Q: A phenylalanine sits near the end of a target helix, among small, hydrophobic and basic side chains. This is the site on RusA, a crossover junction endodeoxyribonuclease, where our nanobody is modelled. Residues are numbered sequentially along each chain, not by an antibody scheme.

Target: MILELPYPPSVNTYWRANGKRRFISKEGVLFKTAVQAICFRDKVGSFGDARLSVNIYIHPRSRRIFDLDNCLKAILDALMSAGVYDDDSQIDMLSIARSTPKPGGSAVVTISEYGTKG

Starting nanobody: QVQLVESGGGLVQAGGSLRLSCAVSGRTDDIIAMGWFRQAPGKEREFVATIFVELGFRLYADSVKGRFTISRDTAKNMVFLQMNSLKIEDTALYYCAVLTGEVSFWHLGGEKNAYWGQGTQVTVSS

The two are predicted to dock like this:
Amino acid sequence: MILELPYPPSVNTYWRANGKRRFISKEGVLFKTAVQAICFRDKVGSFGDARLSVNIYIHPRSRRIFDLDNCLKAILDALMSAGVYDDDSQIDMLSIARSTPKPGGSAVVTISEYGTKG
Amino acid sequence: QVQLVESGGGLVQAGGSLRLSCAVSGRTDDIIAMGWFRQAPGKEREFVATIFVELGFRLYADSVKGRFTISRDTAKNMVFLQMNSLKIEDTALYYCAVLTGEVSFWHLGGEKNAYWGQGTQVTVSS
């Protein structure tokens, strides 16, 4: 399964704090809702409780250097919230890589069942 | 606390064009997405197009992609649907919808963070 998502907010933008309380930011809600809409349009089913392999390619907005792992939390949280899988603990293999820049940026996510090794 | 007024529907021949408008008023500072849905007689309401405001991301149903364009006027809190190359199967009651918070995207009918207009009729004839 391959999904093209809008550019994710960074982990520092995804959550907001108000004193000791943490909650999802407006940018986080926007991203999660967009991912849900993409999954609905493309009729993306659930993997249920299967073991998963997740590969992510980030198309940054520019050639500026950024930390790849800043994008992970938003993507994984949004896919779980969209019902693609039940819990991110199902992910047995996870990769993230930088790809070529695109106007506005994007994230390309490939999800498959993680097979039994013989 | 959010009011939606659709306009621009009507009768048009196949191959023609219409532009739908939706004026949004009330508490608008929490809006995260604006969009259009439609319901033909005897069918369930279906997704047409949405725009995610600050994200600028636009999403279209496959049946309208390339023919319909969603756009927004931020200063006037308006959302538009330009419908080109209209087909008989596009005949439906078209609803404007607004999201003001986290909801399940496709359960917009009864959720507290989702608002709907009363709809504007589009009828496409041969």

How does the nanobody sit?

A: All structures and binding changes here are computed predictions, not measurements. The binder's CDR loops lie along the target helix from Lys26 to Arg41, with that phenylalanine at position 40. Hydrophobic side chains cover the middle, while binder Glu54 and Glu102 form salt bridges with target Lys26 and Lys32. Each mutant is compared with the working design, the best so far.

Q: Does the binder lose affinity with Asp30→Ser and Gly101→Asp?

A: Yes, it is predicted to. Binder Asp30 in CDR1 only grazes target Lys26, as Gly101 in CDR3 does target Val29, yet the mutant has no reliable pose. Such light contacts don't reveal which edit matters.

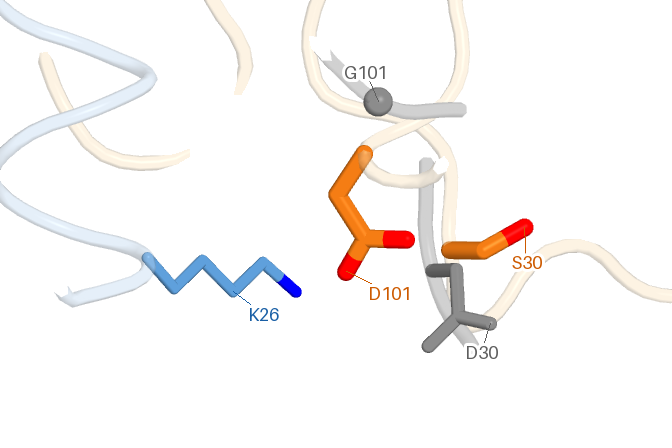
Asp30→Ser and Gly101→Asp with target Lys26; close-ups show old side chains gray, new ones orange and target residues blue. Each close-up shows one of several predicted models, with close polar atoms joined by dashes; a bond that most other predictions lack is treated as absent in the text.

Q: Is Leu59→Ile with Leu99→Thr a downgrade?

A: Yes, a large predicted downgrade. Leu59 in CDR2 rests against target Ala37, Ile38 and Arg41, while Leu99 in CDR3 brushes target Thr33. The mutant cannot be placed with confidence, and the two edits can't be separated.

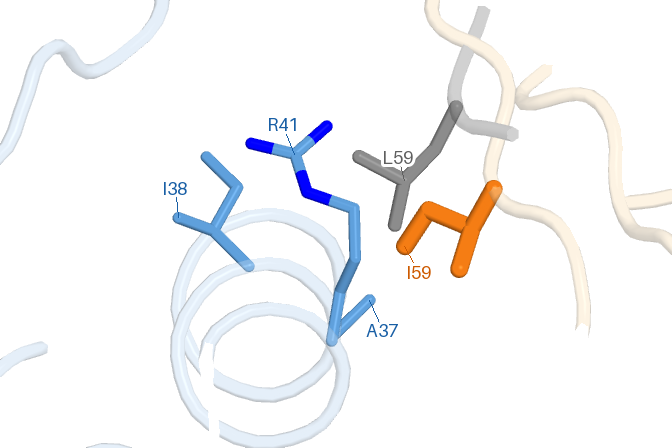
Leu59→Ile with target Ala37, Ile38 and Arg41.

Q: How would Leu55→Phe with Trp106→Pro change the interaction?

A: It is predicted to strengthen it, and this becomes the working design. In CDR2, Leu55 reaches only target Pro6, whereas Phe55 also meets Leu30, Phe31 and Ala34, plausibly filling a hydrophobic patch. In CDR3, Pro106 keeps tryptophan's contact with target Phe40 but gives up Ala37. Binder Asp62 gains a salt bridge to target Lys43, while Glu54 loses its bridge to Lys26 and Leu59 leaves Ile38. Neither edit can take sole credit.

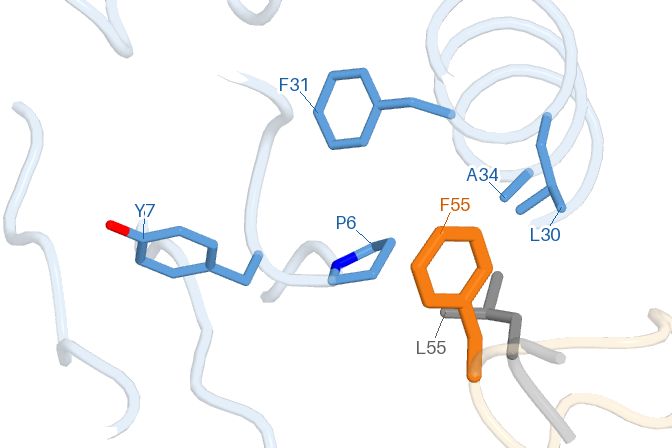
Leu55→Phe, with the old binder laid onto the new pose, beside target Pro6, Leu30, Phe31 and Ala34.

Q: Does the Leu99→Lys mutant bind less well than the working design?

A: Yes, far less well in the prediction, with no dependable pose. Leu99's faint contact with target Thr33 doesn't explain that. Both mutants with a polar residue here fare badly, so leucine may support CDR3's shape.

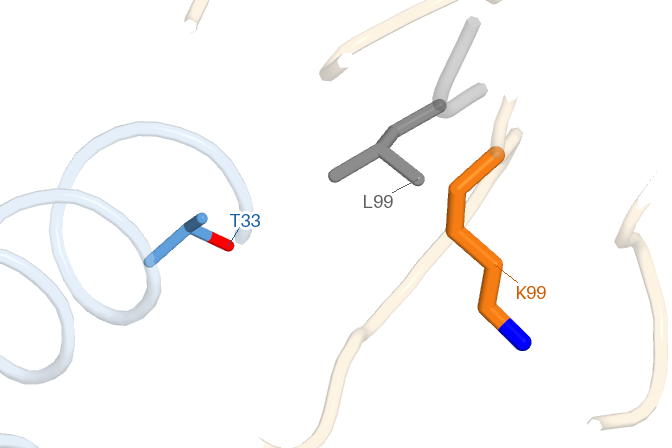
Leu99→Lys with target Thr33.

Q: What would you expect from Phe105→Ile?

A: Expect much weaker binding. Phe105 in CDR3 lies against target Gln36, Ala37 and Phe40, and makes a backbone hydrogen bond to Gln36. Isoleucine leaves the pose unresolved. It is hydrophobic too, so the ring's shape probably matters.

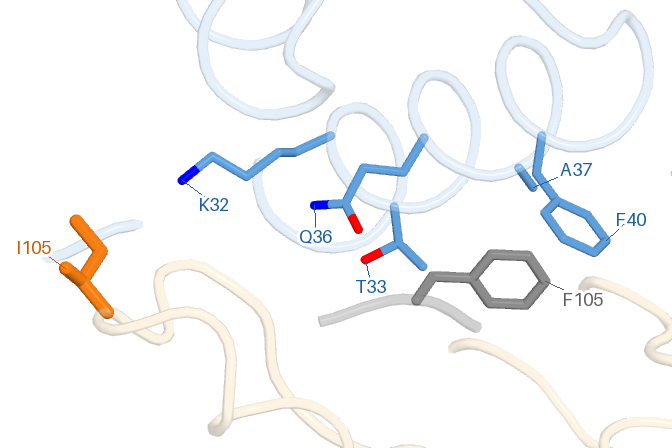
Phe105→Ile, with the mutant laid onto the earlier pose, beside target Gln36, Ala37 and Phe40.

Q: Imagine a version with Phe55→Leu and Phe105→His. How would its affinity compare?

A: Predicted affinity is far lower, and no convincing pose emerges. The edits replace the ring on target Pro6, Leu30, Phe31 and Ala34 and the ring beside target Phe40. The starting design holds its pose with Leu55, so the more polar histidine is the likelier cause, though it isn't isolated.

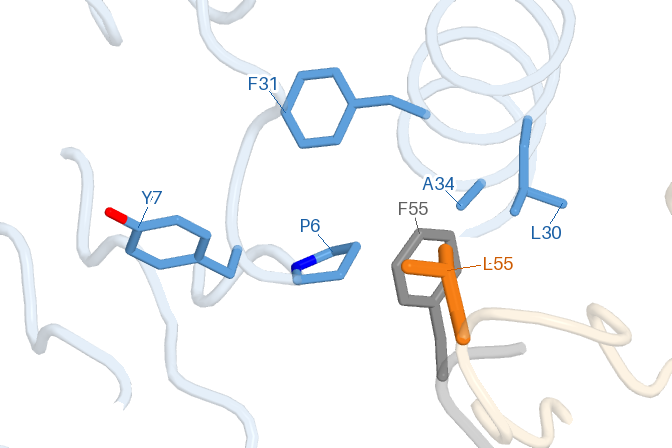
Phe55→Leu with target Pro6, Leu30, Phe31 and Ala34.

Q: Does Leu59→Ile with His107→Ser cost affinity?

A: No, predicted affinity rises, and both edits join the working design. Ile59 keeps leucine's contacts with target Ala37 and Arg41 and adds Phe40, perhaps because its branching suits that surface. Position 107 in CDR3 has no lasting target contact either way, but could contribute indirectly. Since isoleucine is tolerated here, suspicion for the earlier loss shifts toward Leu99→Thr.

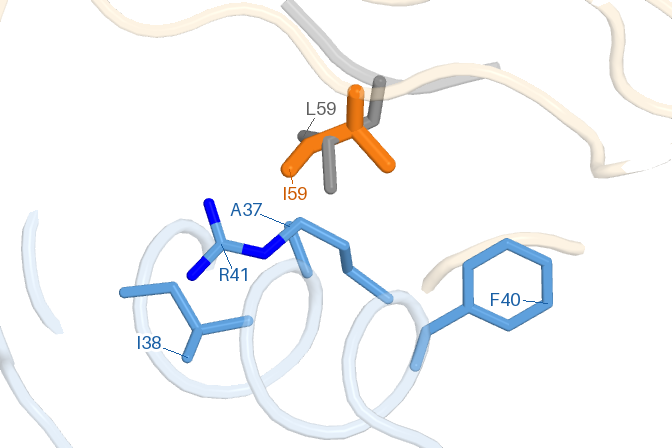
Leu59→Ile with target Ala37, Ile38, Phe40 and Arg41.

Q: Should Asp29→Glu with Phe55→Ile count as a downgrade?

A: No, it is essentially a lateral move in the prediction, and isn't kept. Binder Glu29 in CDR1 retains the backbone hydrogen bond to target Lys26. Ile55 holds target Pro6 and Leu30 but loses Phe31 and Ala34, while binder Glu54 regains its salt bridge to Lys26, which may compensate.

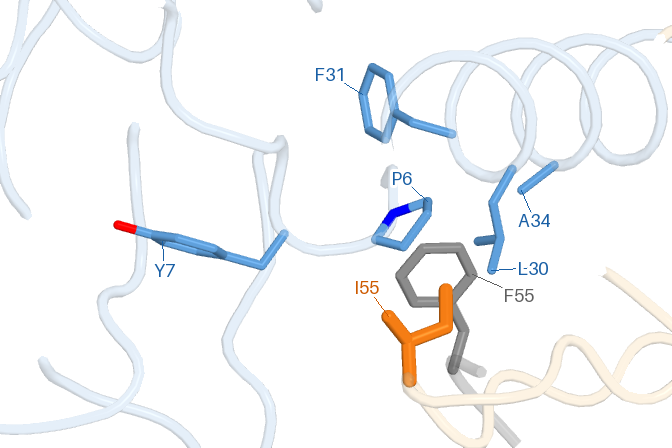
Phe55→Ile with target Pro6, Leu30, Phe31 and Ala34.

Q: How would Asp29→Glu alone change the interaction?

A: The prediction is that it likely wouldn't, so Asp29 stays. The bond to target Lys26 persists, as suits a backbone contact. This suggests that Phe55→Ile is also roughly neutral.

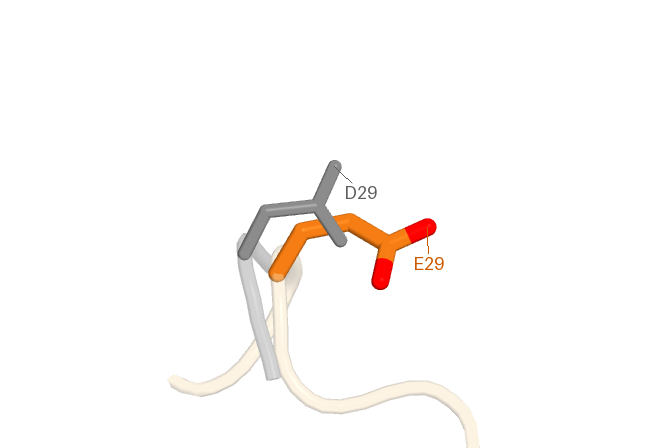
Asp29→Glu, with no target residue close enough to be drawn.

Q: Does the mutant with Phe55→Gln and Phe105→Tyr bind less well?

A: Yes, much less well as modelled, with no trustworthy pose. Glutamine brings a polar amide to the position facing target Leu30 and Phe31, and tyrosine adds a hydroxyl to the ring beside target Phe40. Either could disturb hydrophobic packing.

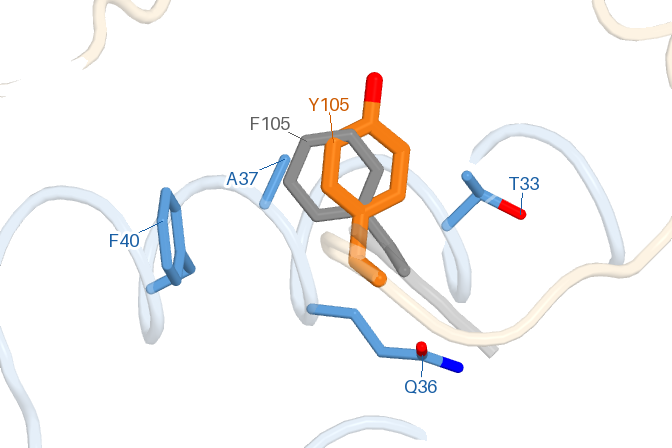
Phe105→Tyr with target Thr33, Gln36, Ala37 and Phe40.

Q: What would you expect from Ile32→Pro with Glu54→Asn?

A: Expect weaker binding. Binder Ile32 in CDR1 spans target Lys26, Val29, Leu30 and Thr33, but proline reaches only Leu30. Asn54 in CDR2 touches Leu30 just as glutamate does. Binder Asp29 loses its backbone bond to Lys26, although Asp30 gains a salt bridge there. The shrunken packing points toward proline without proving it.

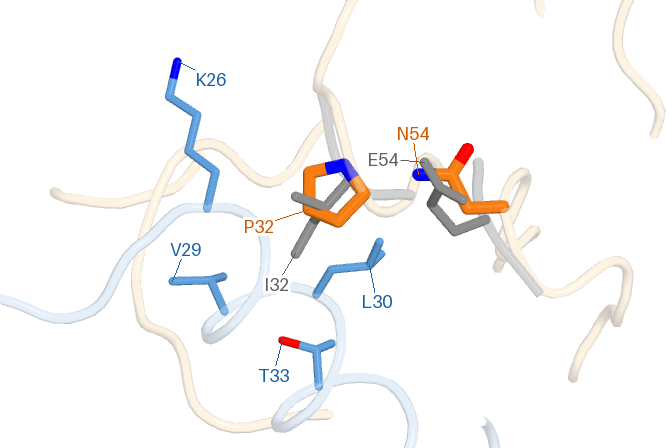
Ile32→Pro and Glu54→Asn with target Lys26, Val29, Leu30 and Thr33.

Q: Suppose the only difference is Gly101→Glu. How does affinity compare?

A: It is predicted to be lower. Both residues merely skim target Val29, so contacts offer no explanation. The loop may need glycine's flexibility or small size, which would also fit the earlier Asp101 mutant.

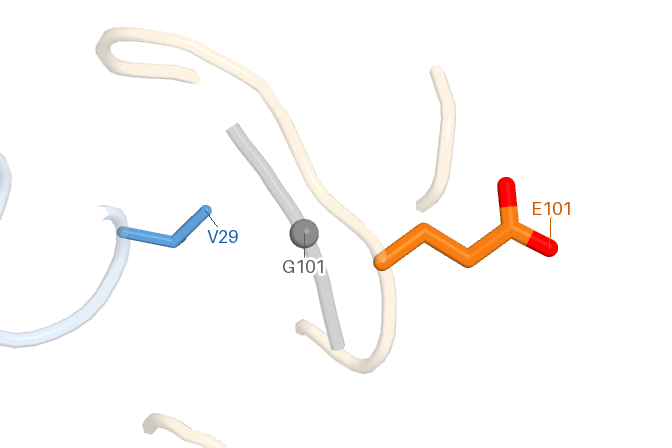
Gly101→Glu with target Val29.

Q: Is affinity lost with Glu54→Met and Gly101→Tyr?

A: Yes, the predicted loss is large, and the pose becomes uncertain. Glu54 rests on target Leu30, which methionine could in principle suit. Replacing Gly101 beside target Val29 again accompanies a loss, but methionine may share responsibility.

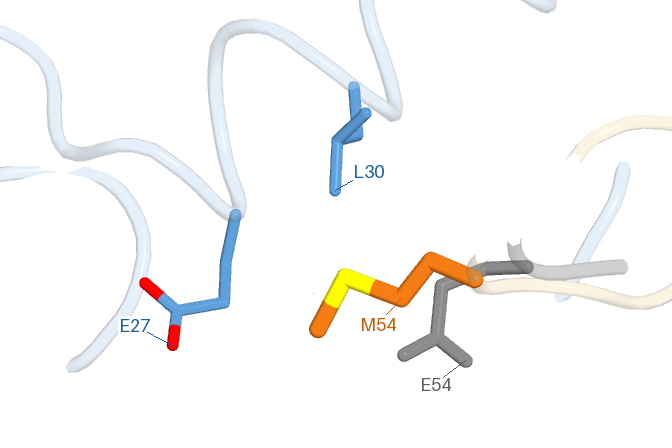
Glu54→Met with target Glu27 and Leu30.

Q: Is Phe52→Ile with Phe105→Val a downgrade?

A: Yes, a predicted downgrade. Phe52 in CDR2 covers target Thr33, Ala34 and Ala37, while Ile52 keeps only Thr33. Val105 retains the backbone bond to target Gln36 but trades the ring's packing for Thr33. These smaller side chains seem to leave the helix underfilled. Why this mutant holds a pose when Phe105→Ile doesn't is unclear.

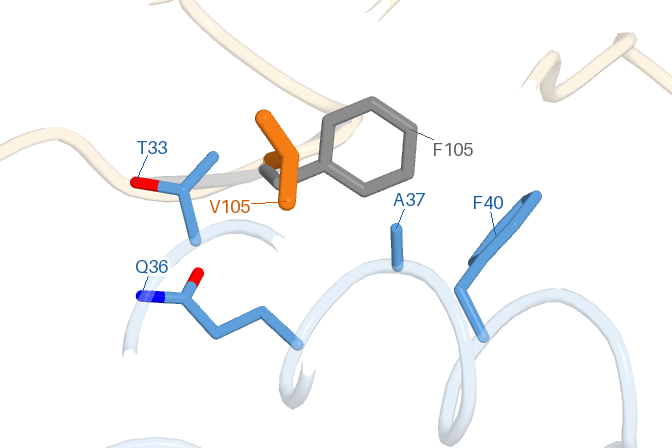
Phe105→Val with target Thr33, Gln36, Ala37 and Phe40.

Q: How would Asp30→Tyr with Phe52→Val change the interaction?

A: It is predicted to weaken it greatly, leaving no firm pose. Valine probably cannot cover target Thr33, Ala34 and Ala37 as the ring does. Tyrosine also removes a negative charge near target Lys26, so the cause remains open.

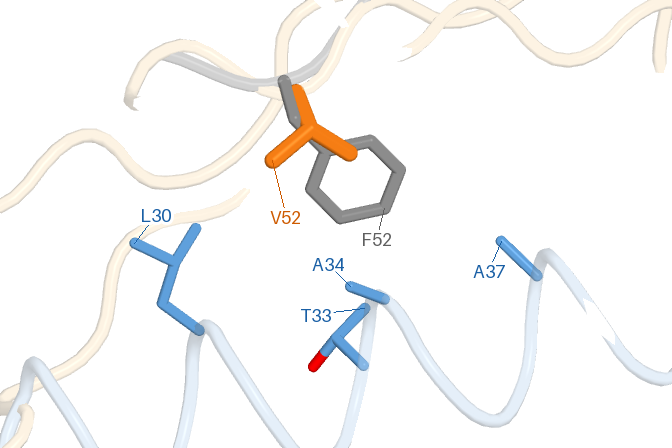
Phe52→Val, with the mutant laid onto the earlier pose, beside target Thr33, Ala34 and Ala37.

Q: Does the Glu102→Gln mutant bind less well?

A: Yes, the prediction says less well. Glu102 in CDR3 leans on target Val29 and forms a salt bridge with target Lys32. Glutamine only brushes these and Ile24. Since the side chains are nearly the same shape, the charge is probably what counts.

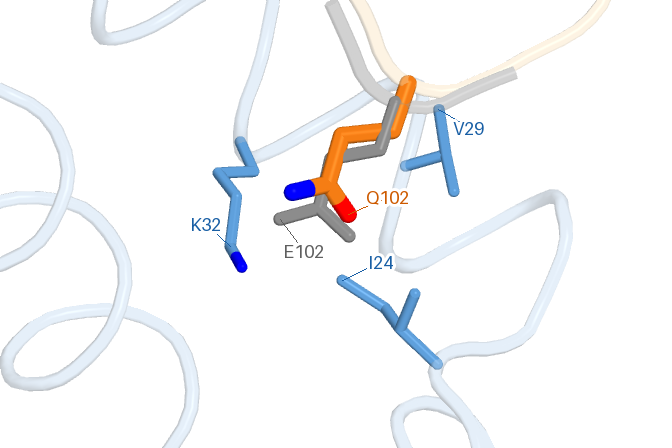
Glu102→Gln with target Ile24, Val29 and Lys32.

Q: What would you expect from Phe57→Leu?

A: Expect much stronger binding, so the edit is kept. Leu57 in CDR2 touches target Ala34 and Ile38 just as phenylalanine does, and binder Val53 now reaches target Leu30. The smaller side chain may let the loop settle closer, though the contacts only partly explain so large a gain.

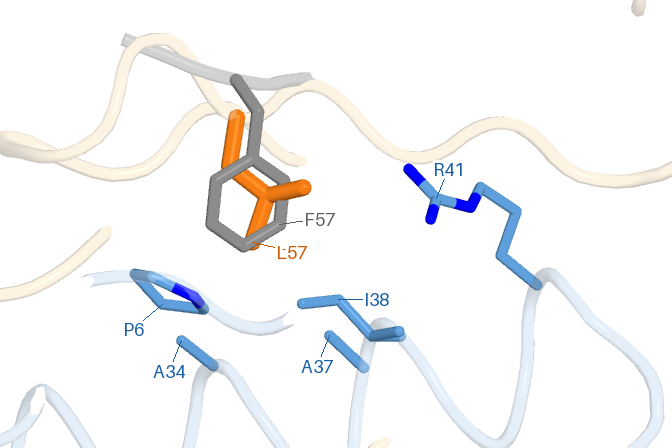
Phe57→Leu with target Pro6, Ala34, Ala37, Ile38 and Arg41.

Q: Which design is best overall?

A: That last one, which is predicted to bind far better than the start, with a confidently modelled interface. It carries Leu55→Phe, Phe57→Leu, Leu59→Ile, Trp106→Pro and His107→Ser.

Final nanobody: QVQLVESGGGLVQAGGSLRLSCAVSGRTDDIIAMGWFRQAPGKEREFVATIFVEFGLRIYADSVKGRFTISRDTAKNMVFLQMNSLKIEDTALYYCAVLTGEVSFPSLGGEKNAYWGQGTQVTVSS

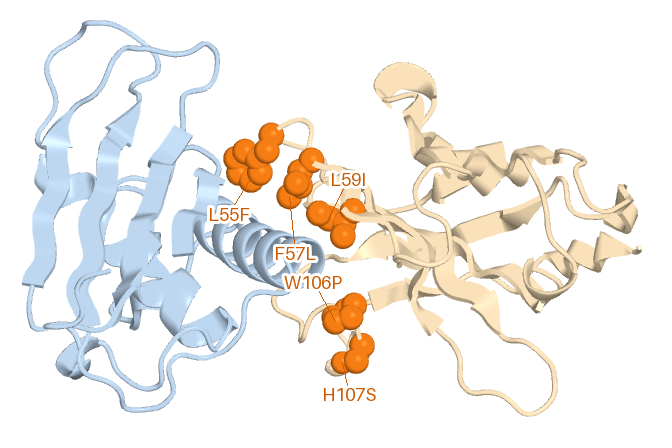
The final complex, with the target pale blue, the binder pale orange and side chains that differ from the start as orange spheres.

Q: What does this target want from a binder?

A: The predictions favor hydrophobic side chains sized to fit along the helix. Binder Phe52 covers the small target residues Thr33, Ala34 and Ala37, and Phe105 lies against Gln36, Ala37 and Phe40. Binder Ile59, Pro106 and framework Phe47 also gather around target Phe40. Position 55 takes phenylalanine or isoleucine against target Pro6 and Leu30, and binder Ile32 covers the Lys26 end. Bigger isn't always better, since leucine beats phenylalanine at position 57.

At the edges, the predictions favor acids facing target lysines: binder Glu102 with Lys32 and, less directly supported, Asp62 with Lys43. Binder position 29 accepts aspartate or glutamate. They disfavor replacing Phe105, neutralizing Glu102 and, on the evidence of paired edits, shrinking Phe52 or putting proline at 32. Leu99 and Gly101 also seem best left alone, however little they touch the target.